Designing a minibinder against an IPExxxVDY family protein

The target is an IPExxxVDY family protein from a Flavobacteriaceae bacterium, or possibly one domain of it. Its binding site centres on a strand, with a helix and several loops nearby. The binder is a 65-residue miniprotein that meets this surface with two helices.

Target sequence: MGQKIYHLEVEEYPVEEYWMAVHSPVEAHQIAFYINQHSSILLKRSQKDLENIRKQGPFQLFEWEDLYTDTKCLLLSNKTIEEKSSPLSKNGTLFELPERNEVSLFTEFKQTDFFIKSTENTLLTTLQNKLRKWPLISMCYRISLEKISSQSNQILE

Starting binder: MSERERERERDREWEEEEARYLRRWYREALERDARSGDPELRRARREFLEGMREYFERVLGIRVR

Computed backbone of the complex, before any changes:
Amino acid sequence: MGQKIYHLEVEEYPVEEYWMAVHSPVEAHQIAFYINQHSSILLKRSQKDLENIRKQGPFQLFEWEDLYTDTKCLLLSNKTIEEKSSPLSKNGTLFELPERNEVSLFTEFKQTDFFIKSTENTLLTTLQNKLRKWPLISMCYRISLEKISSQSNQILE
Amino acid sequence: MSERERERERDREWEEEEARYLRRWYREALERDARSGDPELRRARREFLEGMREYFERVLGIRVR
């Protein structure tokens, strides 16, 4: 059963991580719903939200997995509003309004609204093509692993 | 090895396709802005597009101009 020709090189095991950025004004559940209507996967909201590397959050996570093919797909919100309450112990609430700050899951990618990750390249290409047909998606495009891997390993541990 | 070389060539091809897509997106957005008559809308859109150009170039490594 062995191969007839061997190479002396040790074959690298490729990392099966493929990433896409999505820009859209819609909410994450609307993207998940559209994907579920137009593809063979079924994204579900995870009970575990994500934090960025600065421990800010929460960021929404939707996920799907097919255990037979060992295929996964994640939809990540890259933006959330972090609200700080006024200190109640200080008394002076009229001039201490709640602060609302937009923070990003991937801090170097502030312009991106969502990311989609898959372990299978063809699945992600299919989703990209479907999303590009939806007028509520401003644009979506693939991102090389080199540009995103440093933060993704820490965020998705 | 020839399979790995084909994979690398396919990766390069999709990267070139994405760069063309983003350049086209940016050019079309500039053209829409040039047709606008409202000075305040043009200022806001121009600032947004400059932010996107910087994002494409600095974060994605894609020159759009």

All structures and outcomes here come from computation, and none from experiment. Each design is compared with the parent sequence, meaning the best binder so far.

Q: How is the M52->K design predicted to fare against the parent sequence?

A: About equally, so M52 stays. In the binder's second helix, M52 rests against target Q111. Lysine hydrogen-bonds to target H23 and Q111 and packs on M139, while the binder shifts position. This spot seems to accept either a nonpolar tip or a charged amine on a long, flexible chain.

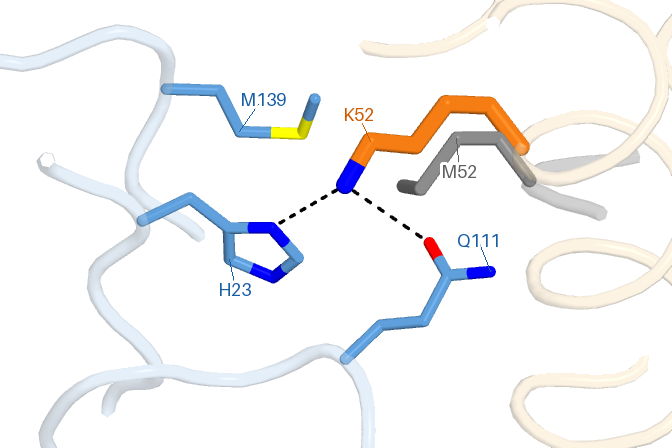
M52->K beside target H23, Q111 and M139, with the old side chain in gray, the new one in orange and target residues in blue. Throughout, dashed lines are the polar contacts of just the one model drawn; the text follows the consensus of the predictions, so the two can differ.

Q: Is M1->Y with Y21->L expected to enhance affinity, reduce it or leave it unchanged?

A: Reduce it sharply, and neither mutation is kept. The design has no reliable docked position. Binder M1 makes no lasting contact, whereas Y21, in the first helix, lies against target R132 and M139. Losing that broad ring is the likelier cause, though the two mutations are not tested separately.

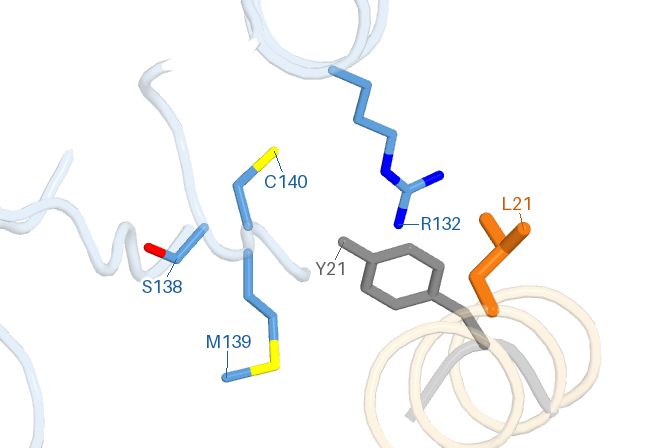
Y21->L near target R132, S138, M139 and C140.

Q: Up, down or flat: where does predicted binding go with W14->F, M52->E, Y55->F and F56->M?

A: Far down, with no convincing complex, so the parent sequence stands. In the parent, binder W14 touches target R142, M52 touches Q111 and F56 touches M139. Binder Y55 packs on target F109 and Q111 and hydrogen-bonds to T112 and Y141. The design shrinks one ring, removes another, deletes a hydroxyl and adds a charge, and any of these could contribute.

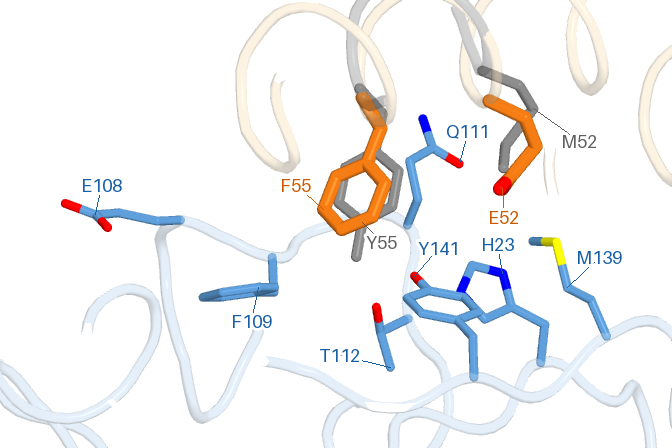
Y55->F and M52->E among target H23, F109, Q111, T112 and Y141.

Q: After M1->T, E18->D, W25->I and G51->Y, how well is the binder expected to bind?

A: Probably far less well, and all four are dropped. The model cannot place this binder with confidence. In the parent, binder E18 forms a salt bridge with target R132 and a hydrogen bond with Q128, which the shorter aspartate may struggle to reach. Binder W25 hydrogen-bonds to the backbone of target S138, something an isoleucine side chain cannot do. Binder G51 only grazes target Q111, but tyrosine adds considerable bulk there.

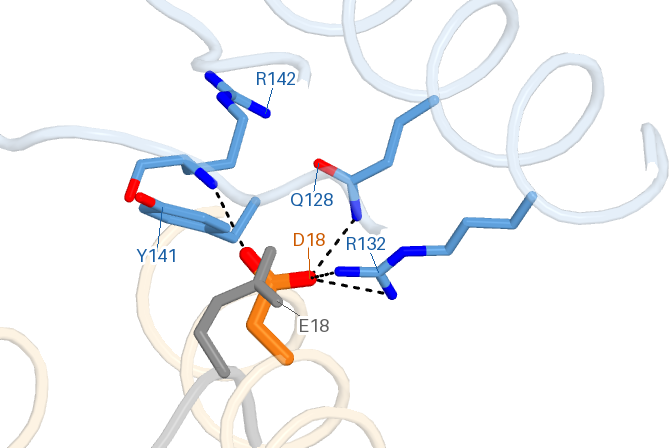
E18->D with target Q128, R132, Y141 and R142.

Q: Is the design with L22->I and S36->E predicted to bind more or less avidly than the parent sequence?

A: Far more avidly, and it becomes the parent sequence. Binder residue 22, in the first helix, packs on target Y141 before and after, and its neighbour Y21 now reaches that ring too. Binder residue 36 sits in a loop without steady target contact in either form. Isoleucine's different branching may improve the fit around target Y141, but the contacts explain little of so large a gain, and neither mutation can claim it alone.

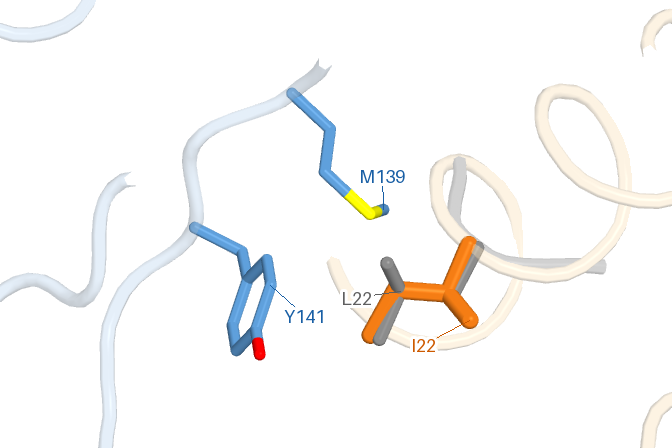
L22->I beside target M139 and Y141.

Q: How does I22->N fare in the prediction?

A: Far worse, so I22 stays. Its packing on target Y141 gives way to a complex too uncertain to interpret. Asparagine is similar in size but polar and a poor helix former, which suggests that this position needs a hydrophobic side chain.

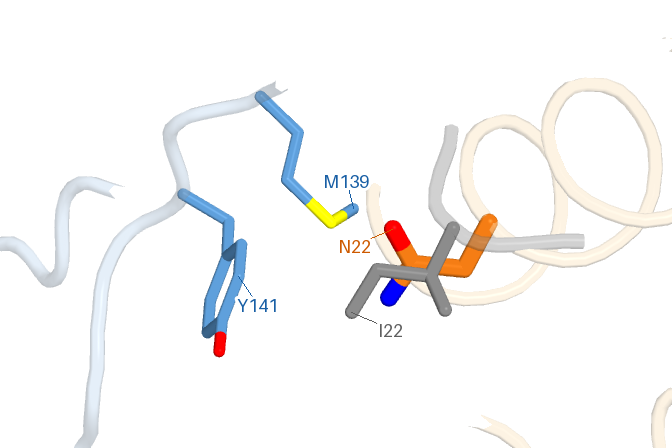
I22->N, overlaid on the parent's pose, near target M139 and Y141.

Q: How would you classify the computed effect on affinity of Y21->D, G51->A, Y55->I and F56->S?

A: Strongly affinity-reducing, and none is carried forward. No dependable binding arrangement emerges. In the parent, binder Y21 packs on target R132, M139 and Y141 and hydrogen-bonds to the backbone of C140. Replacing it along with Y55 and F56 strips much of the aromatic surface from both binder helices. That plausibly matters more than the methyl group added at binder position 51.

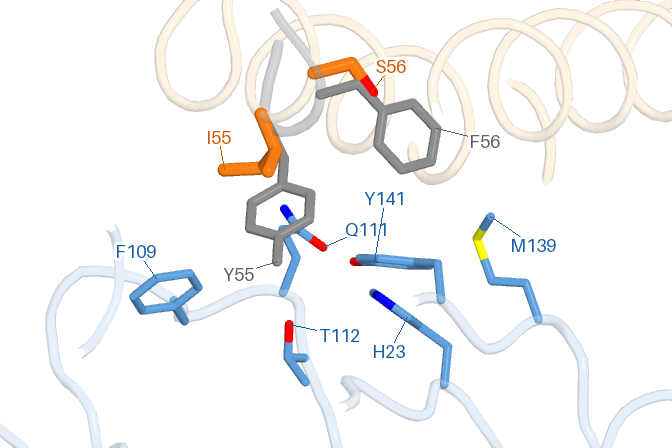
Y55->I and F56->S, overlaid on the parent's pose, with target F109, Q111, T112, M139 and Y141.

Q: Does E3->R send predicted binding up or down, or leave it flat?

A: Flat, so the parent sequence keeps E3. This glutamate, at the start of the binder's first helix, has no persistent partner on the target. The longer arginine just brushes target P14, apparently too lightly to matter.

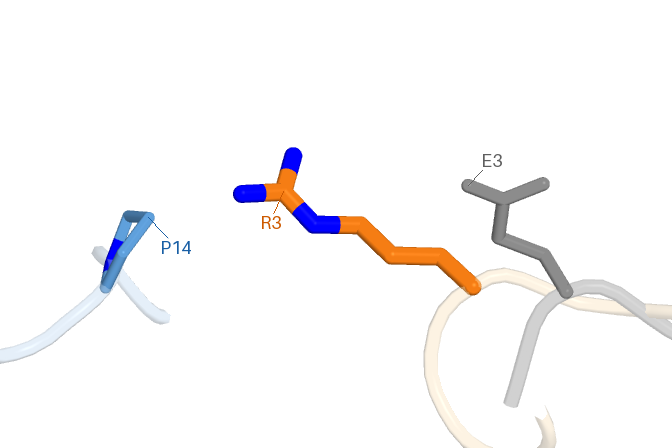
E3->R near target P14.

Q: How well should the binder bind after Y21->R, W25->Y, M52->D and V59->A, according to the model?

A: Probably much less well, and the design is set aside with its position unresolved. Arginine in place of binder Y21 would bring a positive charge near target R132, and tyrosine may not reproduce W25's bond to the target S138 backbone. The shorter residues at binder positions 52 and 59 would offer less surface to target H23, Q111 and F109. Their individual shares of the loss are unknown.

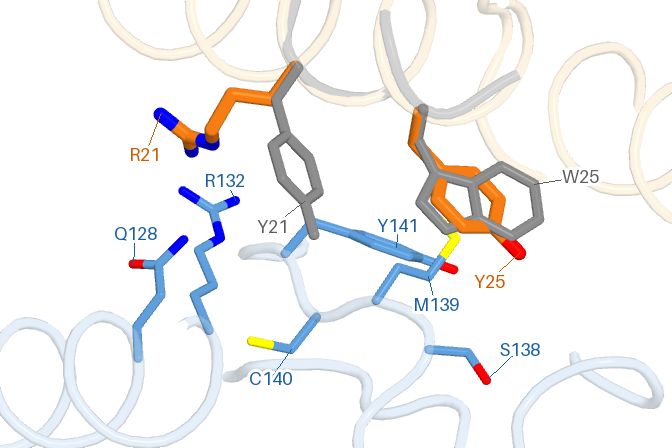
W25->Y and Y21->R, overlaid on the parent's pose, with target R132, S138, M139, C140 and Y141.

Q: Is the L60->Y design expected to bind more or less avidly?

A: Far less avidly, so L60 remains. This leucine, late in the binder's second helix, packs on target Y141, and with tyrosine there is no trustworthy pose. A rigid ring tipped with a hydroxyl may fit poorly in the space leucine fills.

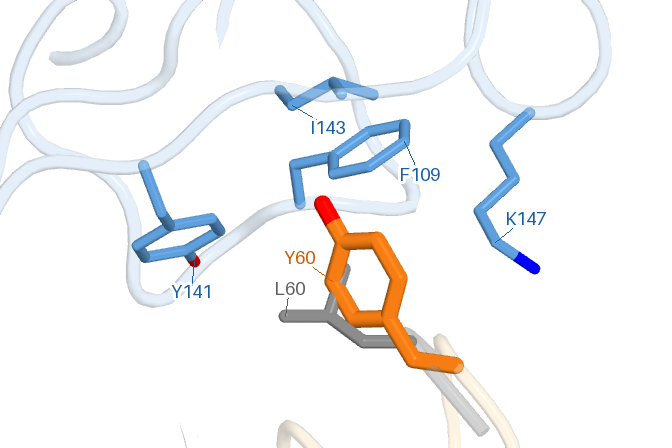
L60->Y among target F109, Y141, I143 and K147.

Q: How is L60->F predicted to fare against the parent sequence?

A: Worse, and it is not kept. Phenylalanine extends the contact from target Y141 to F109 and I143. Elsewhere, binder F56 reaches target Y141 and binder Y55 bonds to the F109 backbone. However, binder Y21 loses its packing on target Y141 and its bond to C140, and Y55 loses its bond to Y141. The larger ring seems to gain contacts by unsettling more useful ones.

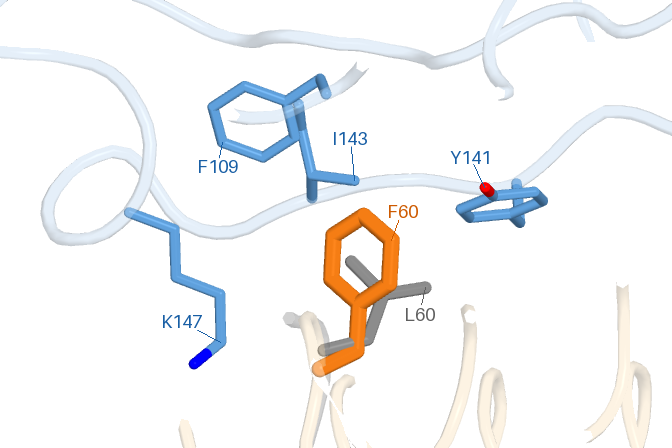
L60->F among target F109, Y141, I143 and K147.

Q: Is V59->Y predicted to be affinity-enhancing, affinity-reducing or neutral?

A: Strongly affinity-reducing, so V59 stays. Valine packs on target F109, while tyrosine lies against E108 instead, leaving binder L60 to pick up F109. A compact hydrophobic side chain appears to suit this target loop better than a long aromatic one.

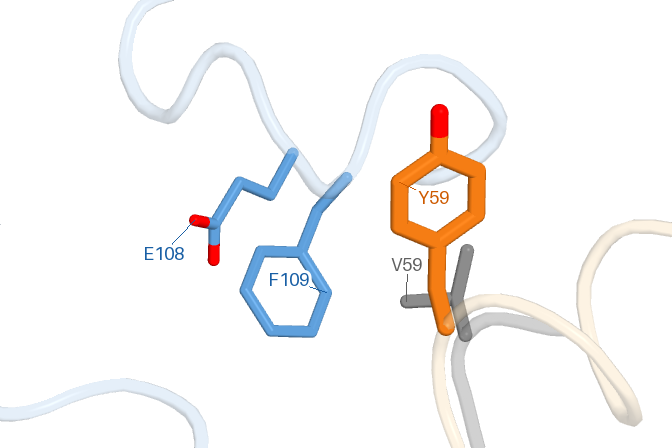
V59->Y beside target E108 and F109.

Q: Which way does computed binding move with E15->V, I22->S, V59->Y and L60->V?

A: Steeply down, with no credible pose, and the parent sequence is unchanged. Binder E15 makes only glancing contact with target S144, but I22 and L60 both pack on Y141, and both become smaller. V59->Y is already very unfavorable alone, so this result says little about the other three.

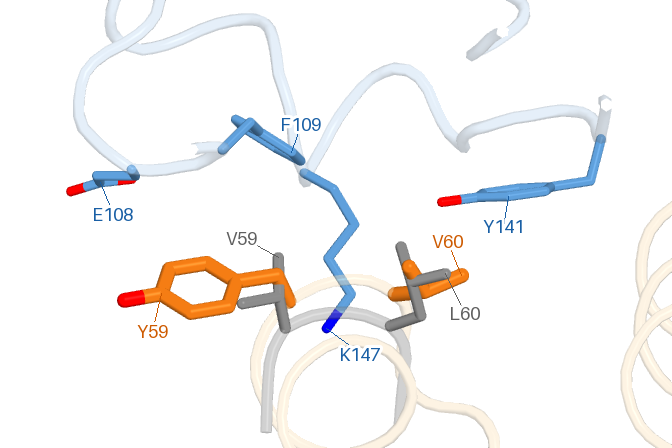
V59->Y and L60->V with target E108, F109, Y141 and K147.

Q: After L60->K, how well is the binder predicted to bind?

A: Probably less well, so leucine stays. Lysine still packs on target Y141 and adds a hydrogen bond to the R142 backbone. Binder R58 gains a bond to the target E108 backbone and binder F56 reaches Y141, but Y21 loses its packing on that ring. As with phenylalanine, the new contacts seem not to compensate for a disturbed fit around target Y141.

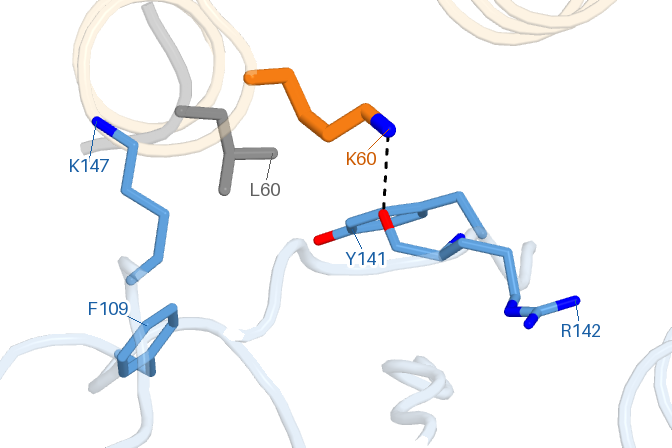
L60->K with target F109, Y141, R142 and K147.

Q: Would the model have the design with E18->L, Y21->A, Y55->F and L60->M binding more or less avidly?

A: Far less avidly, and it is discarded without a well-defined pose. Leucine cannot make binder E18's salt bridge to target R132 or its hydrogen bonds to Q128 and the R142 backbone. Alanine removes Y21's ring, Y55 loses its hydroxyl, and L60's contact with target Y141 passes to a more flexible chain. The first two look most costly, though neither is isolated.

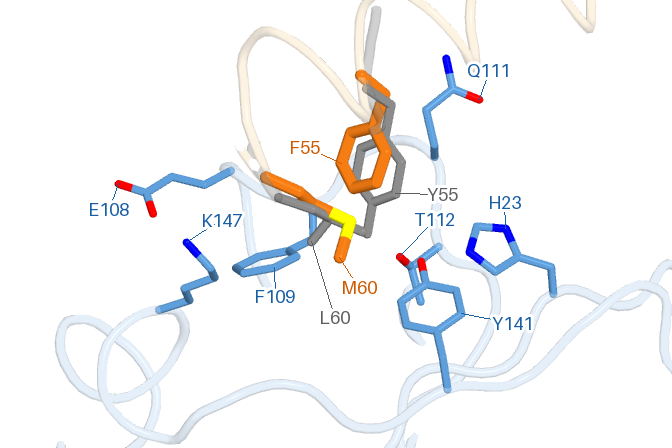
Y55->F and L60->M, overlaid on the parent's pose, with target F109, Q111, T112, Y141 and K147.

Q: How does the design with E3->R, E7->R, F48->K and Y55->L fare in the prediction?

A: Better, and it is the new parent sequence. Binder positions 3, 7 and 48 previously lack steady contacts. Now R3 packs on target P14, and K48 lightly touches Q111. Binder R7 hydrogen-bonds to the backbone of target V15 and E17 and packs on Y18 and L145. Binder L55 keeps target F109 but gives up tyrosine's hydrogen bonds and its Q111 contact, while binder F56 gains Y141. Since E3->R alone changes little, R7's long reach is a plausible source of the gain, but the other mutations may contribute.

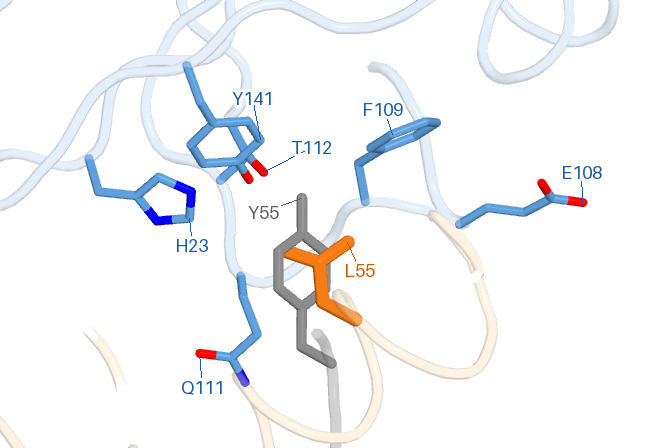
Y55->L with target F109, Q111, T112 and Y141.

Q: Is W14->M expected to enhance affinity, reduce it or be neutral?

A: Enhance it, and the mutation is kept. In the binder's first helix, tryptophan packs on target R142, I143 and S144. Methionine retains R142 and S144, while neighbouring binder E15 gains packing on target S144 and a salt bridge with K147. The slimmer side chain may let the helix settle more closely against this loop.

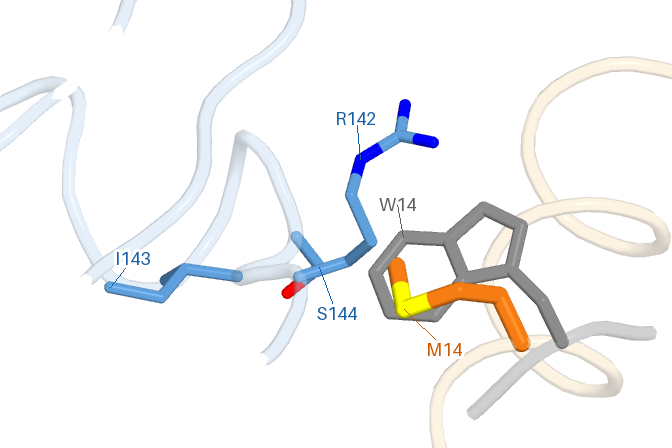
W14->M beside target R142, I143 and S144.

The best design overall carries E3->R, E7->R, W14->M, L22->I, S36->E, F48->K and Y55->L. It is predicted to bind far better than the starting binder, and its interface is modelled with confidence.

Final binder: MSRRERRRERDREMEEEEARYIRRWYREALERDAREGDPELRRARREKLEGMRELFERVLGIRVR

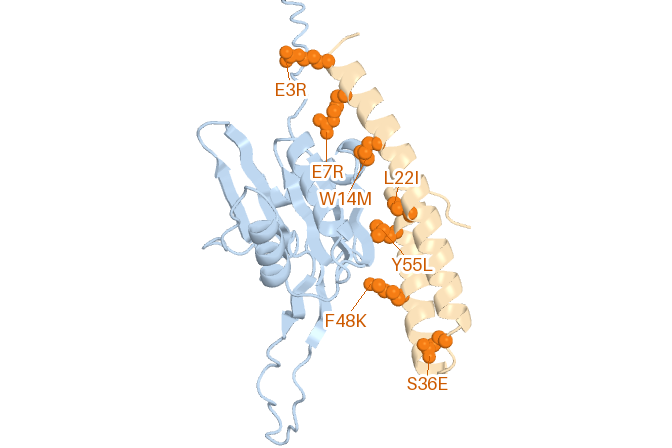
The whole final complex, with the target in pale blue, the binder in pale orange and the side chains that differ from the start as orange spheres.

The predictions favor a close hydrophobic fit around target M139 and Y141, supplied by binder Y21, I22, W25, F56 and L60. Binder Y21 and W25 also hydrogen-bond to the target strand's backbone, and glutamate at binder position 18 links target Q128, R132 and R142. The case for Y21, W25, F56 and E18 rests on their contacts and on designs with several mutations. Target F109 is well served by aliphatic residues at binder positions 55 and 59, where Y55's hydrogen bonds appear dispensable.

Toward the edges, the predictions favor methionine at binder position 14, glutamate at 15 facing target K147, and arginine at 7 reaching the target backbone at V15 and E17. Binder position 52 tolerates methionine or lysine. They disfavor asparagine at binder position 22, tyrosine at 59, aromatic rings or lysine at 60, and replacing several central residues at once.